Researcher: The target is an acyl-CoA thioesterase from Balneolaceae: MIQFPDRQPIISSTHTLRSRYGETDQMGYVYYGRYPEFFEVARTEMMRDAGLTYRKLEEDGFMLPVISMEIDYRKPVLYDEEMQIEVMLFDRPHIKLHTYYRITTSRSSKPHVNGKVTLCFVDAETRKPVEAPNALIERIRKE
The starting minibinder is: RHPIPFAPWTVKFEVVQGPNGAVLAPTVPVESDDPEIKEYYYAEGRKLRKEVYPRFEEALEIFN

Predicted structure:
């Protein structure tokens, strides 16, 4: 089970998504394999709102590959059900970016799915792990 | 054969250094002692590994 830090996130944003037709199993549940995409969408928008898109990172000579993903499937999400996907950052990144996720629906106040995705900042030229760009760190401090 | 009803479960995927380069290691802790339930979630974990693998390809190439 994923251990969330016992404190408030320094960044939190929520994105609303509806499961698509045909993404369900025979019991009408959203397929387990769809949740990584939902996490990615939420993370991408959180970073965009913080002013640091994946495109800008690449232009500046950085890569941000995913190195770890953990998913807690607590309750199914039903076909055509609207999800609130909360993405959270609890710490300023150094070499790694640790992101956390909660997915809720109107059927329950408790999460259906929890997630943790860890990414690593990499210098695109040397292909070595590096500290997070100062531009990103400065924007996190403003919040 | 009857379908396995939903039960809570957890899965973890991690890029780790193996003897022949970086690999994607799955971990599926199963809370049940029932062999049929264990096998079901191990199989789901293997299927899910295939689904998430493309999201790790960049890391696997970089750290290879």
């Amino acid at each position: 089970m994923i251990q969330f830090p016992d404190r408030q996130p320094i960044i939190s944003s929520t994105h609303t998504l509806r499961s698509r037709y045909g993404e369900t199993d025979q019991m009408g549940y959203v397929y387990y394999g769809r949740y990584p995409e939902f996490f990615e969408v939420a993370r991408t928008e959180m970073m965009r709102d913080a002013g640091l898109t994946y495109r800008k990172l690449e232009e500046d000579g950085f890569m941000l590959p995913v190195i770890s993903m953990e998913i807690d499937y607590r309750k199914p999400v039903l076909y055509d059900e609207e999800m609130q996907i909360e993405v959270m950052l609890f710490d300023r990144p150094h070499i790694k970016l640790h992101t956390y996720y909660r997915i809720t629906t109107s059927r329950s106040s408790k999460p259906h799915v929890n997630g943790k995705v860890t990414l690593c900042f990499v210098d695109a030229e040397t292909r070595k792990p590096v500290e997070a760009p100062n531009a990103l760190i400065e924007r996190i401090r403003k919040e | 054969r009857h379908p396995i009803p939903f039960a809570p479960w957890t899965v973890k995927f991690e890029v780790v250094q193996g003897p022949n380069g970086a690999v994607l290691a799955p971990t599926v802790p199963v809370e049940s002692d029932d062999p049929e339930i264990k096998e079901y979630y191990y199989a789901e974990g293997r299927k899910l590994r295939k689904e998430v693998y493309p999201r790790f390809e960049e890391a696997l190439e970089i750290f290879n």

Modeller: All structures and binding effects here are computed, and none has been measured.

Researcher: What does T10F/E14Y/L48M do to the binder?

Modeller: It gives a large predicted loss. Originally, binder strand residue T10 hydrogen-bonds to target D72, E14 grazes target I67 and S68, and helix residue L48 touches target Y73. Phenylalanine lacks threonine's hydrogen-bonding hydroxyl, but the candidate cannot be placed reliably, so the cause is uncertain.

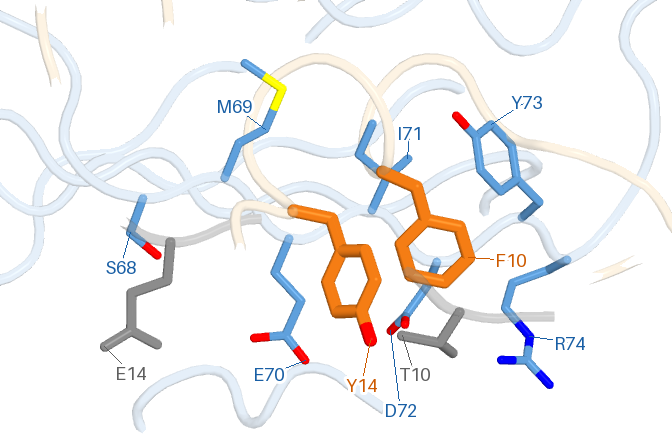
T10F and E14Y, overlaid on the earlier pose near target S68 through R74, with old side chains gray, new ones orange and target residues blue. Only one of the repeated predictions is pictured each time, with dashes for its possible hydrogen bonds; the text follows the consensus of the predictions, so the two can differ.

Researcher: And V11I/F56A/E61R?

Modeller: This is predicted to weaken binding greatly. Binder I11 retains its backbone bond to target I71 and adds Y73, while R61 keeps the backbone bond to target R127. On the helix, F56 covers target V66 through M69, which alanine cannot reach, and neighboring contacts disappear too. The missing ring is the likeliest cause.

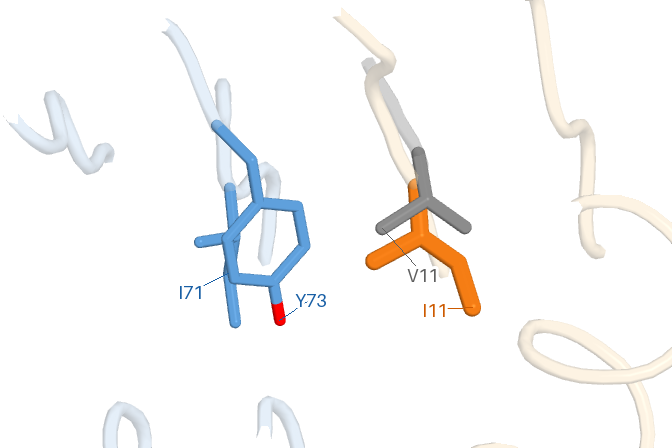
V11I beside target I71 and Y73.

Researcher: How about E44M/E58Q on the helix?

Modeller: The predicted effect is positive, and this becomes the baseline. Binder E44 only brushes target Y32, whereas M44 rests against it, and Q58 keeps glutamate's contacts with target M63 and P65. Both edits remove charge beside largely nonpolar surfaces, which may outweigh a few contacts lost elsewhere.

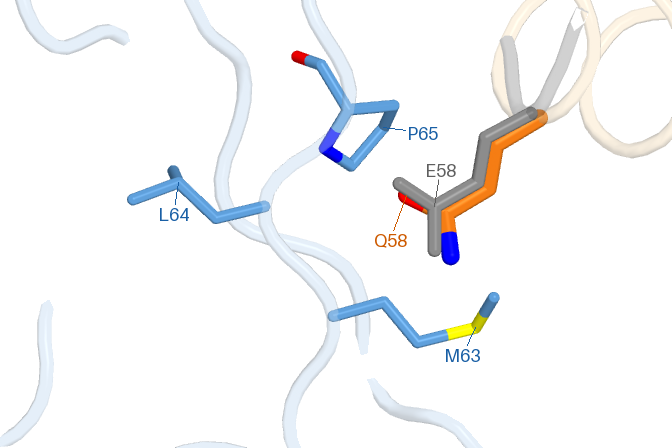
E58Q beside target M63, L64 and P65.

Researcher: What happens with V11R/F13W/K47F?

Modeller: Expect a sharp reduction in affinity. Binder W13 gains side-chain contact with target M69 and I71, and F47 with target Y31. However, R11 keeps only valine's backbone bond to target I71, and binder E51 loses its hydrogen bond to target Y31. A charge may suit position 11 poorly, though no edit is isolated.

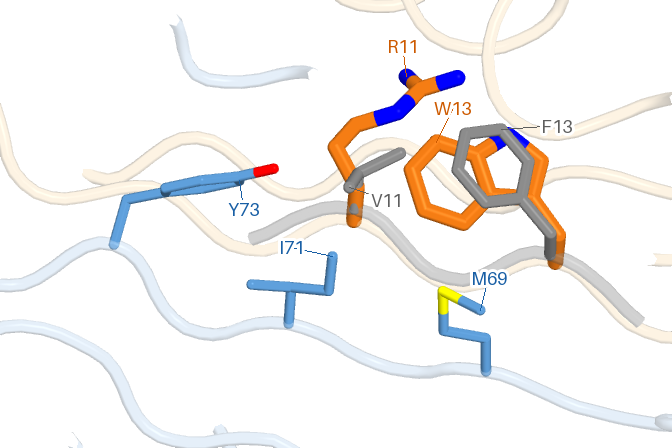
F13W and V11R near target M69, I71 and Y73.

Researcher: What about H2F/R55E/A59V?

Modeller: The predicted effect is strongly negative. Binder helix residue R55 touches target P36 and forms a salt bridge with E40. Glutamate gives up both and meets target V66 instead, plausibly repelled by the acidic patch. Binder V59 fits more closely against target P65 and I67, while loop residue F2 finds no lasting partner.

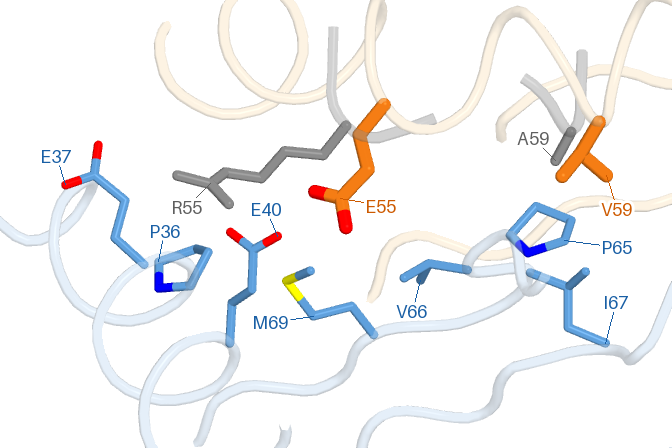
R55E and A59V near target P36, E37, E40, P65 and I67.

Researcher: And H2P/Y53R?

Modeller: Predicted binding is essentially unchanged, so the baseline stays. Binder H2 only skims target Q26, proline makes no stable contact, and helix position 53 engages the target with neither side chain. Both seem peripheral.

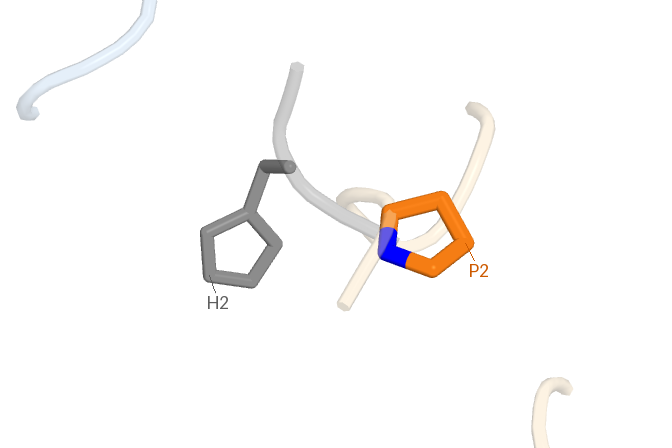
H2P, with the old binder overlaid on the new pose and no target residue near enough to draw.

Researcher: How does H2V/Y40T/Q58L fare?

Modeller: It is expected to hurt. Binder L58 still meets target M63 and P65, while V2 and T40 lose faint contacts with target Q26 and D25. Binder F6 and Y41 also leave target Y32, so the smaller helix residue at 40 may indirectly loosen that aromatic cluster.

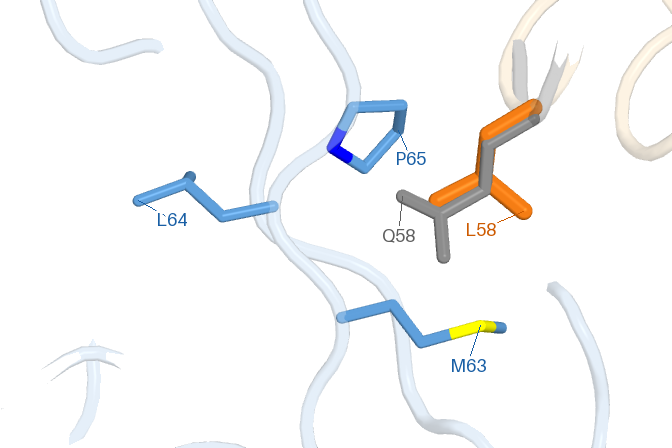
Q58L beside target M63, L64 and P65.

Researcher: What does E31D/F56M do?

Modeller: It brings a predicted loss. Binder loop residue E31 forms a salt bridge with target R74, which the shorter aspartate misses. Binder M56 retains target V66, I67 and S68 but loses M69. Both edits preserve the general chemistry, which suggests that reach and shape matter.

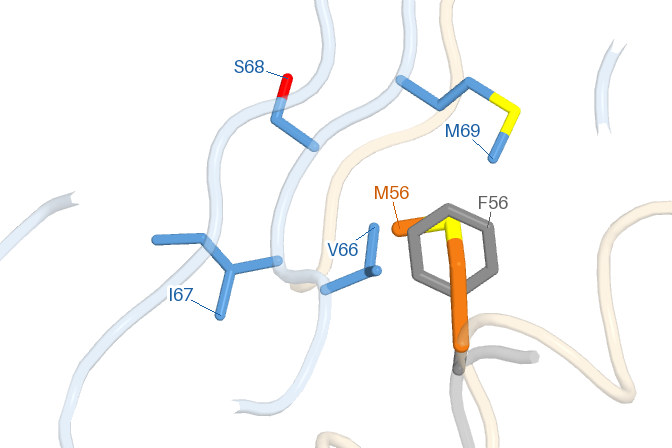
F56M against target V66 through M69.

Researcher: And V15F/I62Y?

Modeller: The predicted effect is neutral, leaving the baseline in place. Binder F15 loses valine's backbone bond and close fit to target I67. On the helix, Y62 keeps target V122 and trades M63 and R127 for C120 and P129. Binder R55 also gains a backbone bond to target V66, so the changes may cancel.

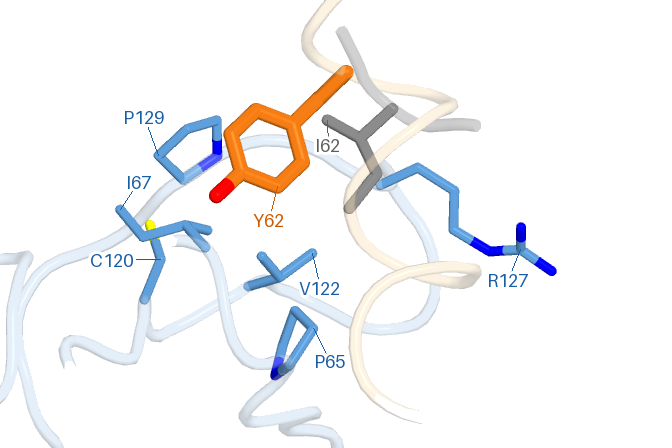
I62Y near target C120, V122, R127 and P129, with the old binder overlaid on the new pose.

Researcher: What about K12N/R55N?

Modeller: That is expected to reduce affinity. Binder strand residue 12 still touches target E70, but without a complementary charge. The short N55 loses arginine's salt bridge to target E40 and its contact with P36. Lost reach and lost attraction could both contribute.

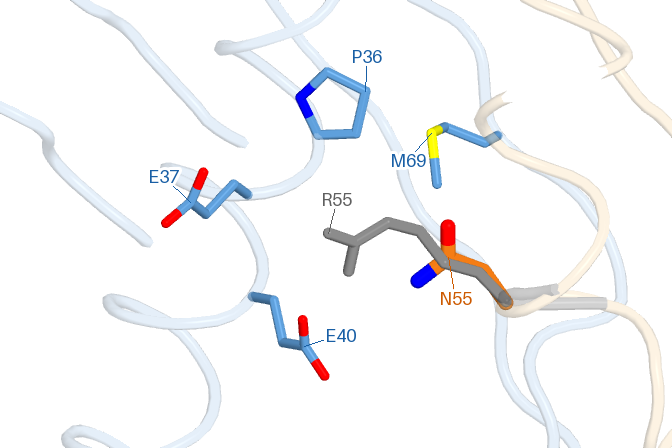
R55N near target P36, E37, E40 and M69.

Researcher: How does Y40T/A59S/I62L compare?

Modeller: It is predicted to weaken binding substantially. As in the earlier Y40T candidate, binder Y41 leaves target Y32. Binder S59 brings a polar hydroxyl against target P65, which alanine only grazes, and L62 exchanges target V122 for P65. These may be poorer fits to a nonpolar patch, but the contacts don't explain so large a drop.

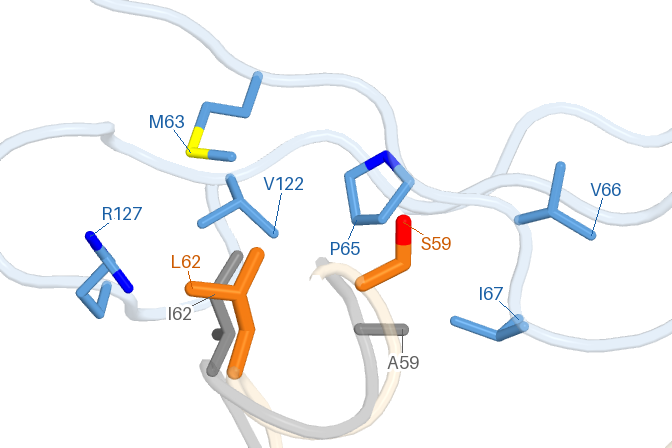
I62L and A59S near target M63, P65, V122 and R127.

Researcher: What happens with A7V/P29V/R55Y?

Modeller: There is a predicted gain, and this becomes the baseline. Binder Y55 gives up the salt bridge but lies against target P36 and E40 and reaches M69. Loop residue V7 merely brushes target Y73, and strand position 29 stays out of contact. The ring's broad surface probably helps, although the valines could contribute through the binder's fold.

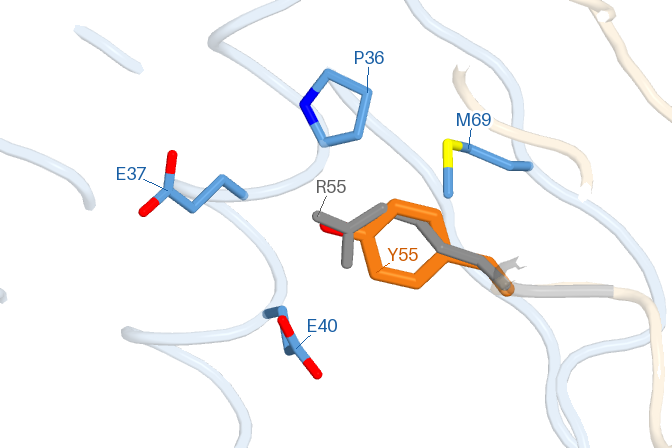
R55Y near target P36, E37, E40 and M69.

Researcher: And K12E/Y41W/F56H?

Modeller: The predicted effect is negative. Binder E12 puts a like charge beside target E70, and the more polar H56 keeps target V66 and M69 but loses I67 and S68. Either could be costly. Binder W41 preserves tyrosine's contact with target Y32.

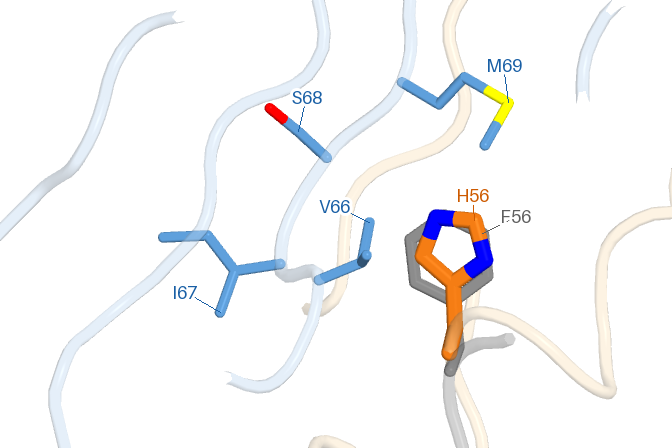
F56H beside target V66 through M69.

Researcher: What does P8D/Y55K do?

Modeller: Predicted affinity stays about level, and the baseline holds. Binder loop residue D8, already touching target R74 as proline, forms a salt bridge there while binder E31 loses its own. Binder K55 keeps target P36, loses M69 and pairs with the acidic E37 and E40. Charge pairing may be standing in for the ring's contacts.

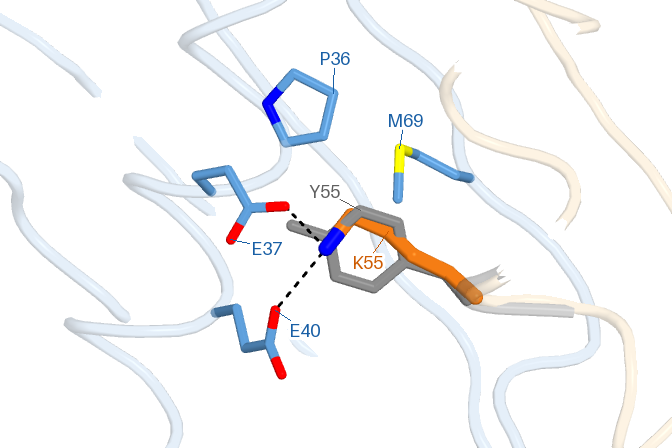
Y55K near target P36, E37, E40 and M69.

Researcher: How about E14A/L48K?

Modeller: This candidate is expected to hurt. Binder position 14 remains only marginally in touch with target I67 and S68. Binder L48 sits against target Y32 in this baseline, whereas lysine meets Y73 instead. A charge among these rings probably fits less well than leucine.

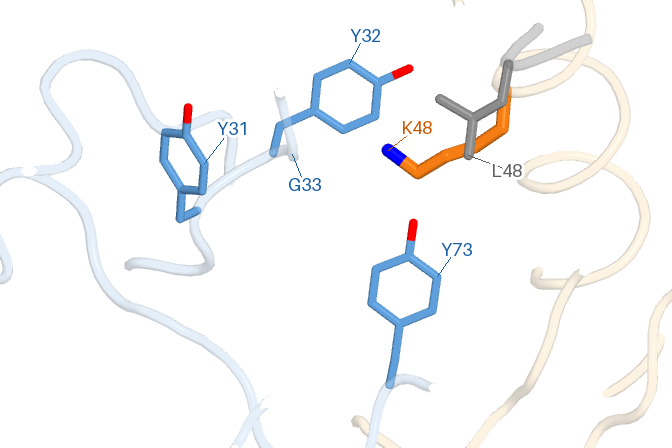
L48K near target Y31, Y32, G33 and Y73.

Researcher: And F13K/E31M/F63Y?

Modeller: Binding is predicted to weaken. Binder K13 preserves the backbone bond to target M69, but M31 loses the salt bridge to target R74. At the helix end, F63 rests on target P129, whereas tyrosine only skims I67 and C120. Any of these edits could be responsible.

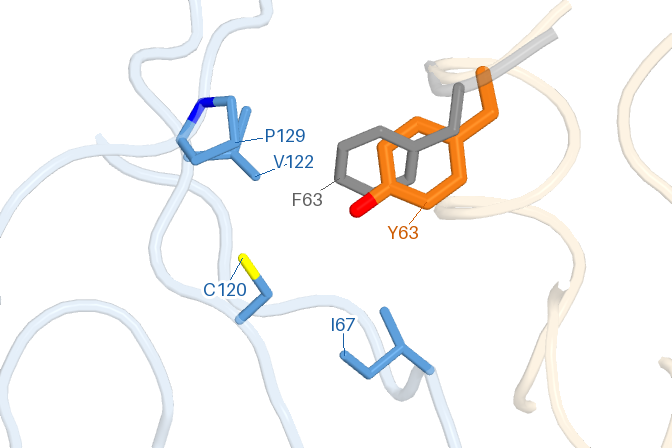
F63Y near target I67, C120, V122 and P129.

Researcher: Which design comes out best overall?

Modeller: The one carrying A7V/P29V/E44M/R55Y/E58Q, with a confidently modelled interface and a large predicted gain over the start: RHPIPFVPWTVKFEVVQGPNGAVLAPTVVVESDDPEIKEYYYAMGRKLRKEVYPYFEQALEIFN

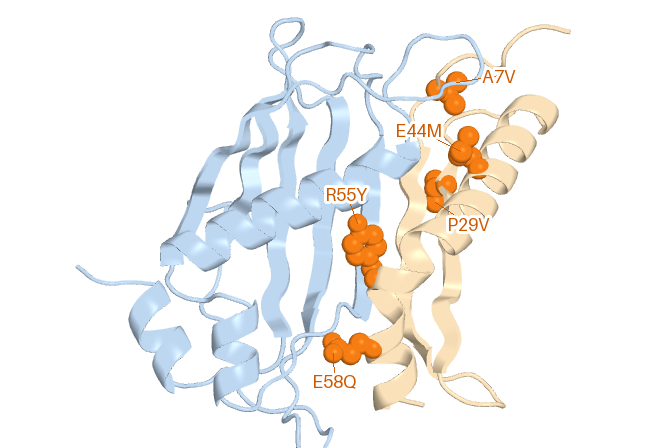
The final complex, with the target pale blue, the binder pale orange and side chains that differ from the start as orange spheres.

Researcher: What does this target want from a binder?

Modeller: The predictions favor a strand whose positions 9, 11, 13 and 15 pair through the backbone with target Y73, I71, M69 and I67. Along it, they favor a hydrogen-bonding T10, a nonpolar residue at 11 and lysine at 12 beside target E70. Target Y32 suits aromatic and nonpolar neighbors at binder 6, 9, 41, 44 and 48, and target R74 suits an acid within reach.

On the binder helix, they favor phenylalanine at 56, tyrosine or a long positive side chain at 55, and largely nonpolar bulk at 62 and 63. Since edits come in groups, these individual preferences are inferences. The predictions argue against acids facing target E40 or E70, added charge in nonpolar contacts, smaller residues at binder 40 or 56, and assuming that more contacts mean tighter binding.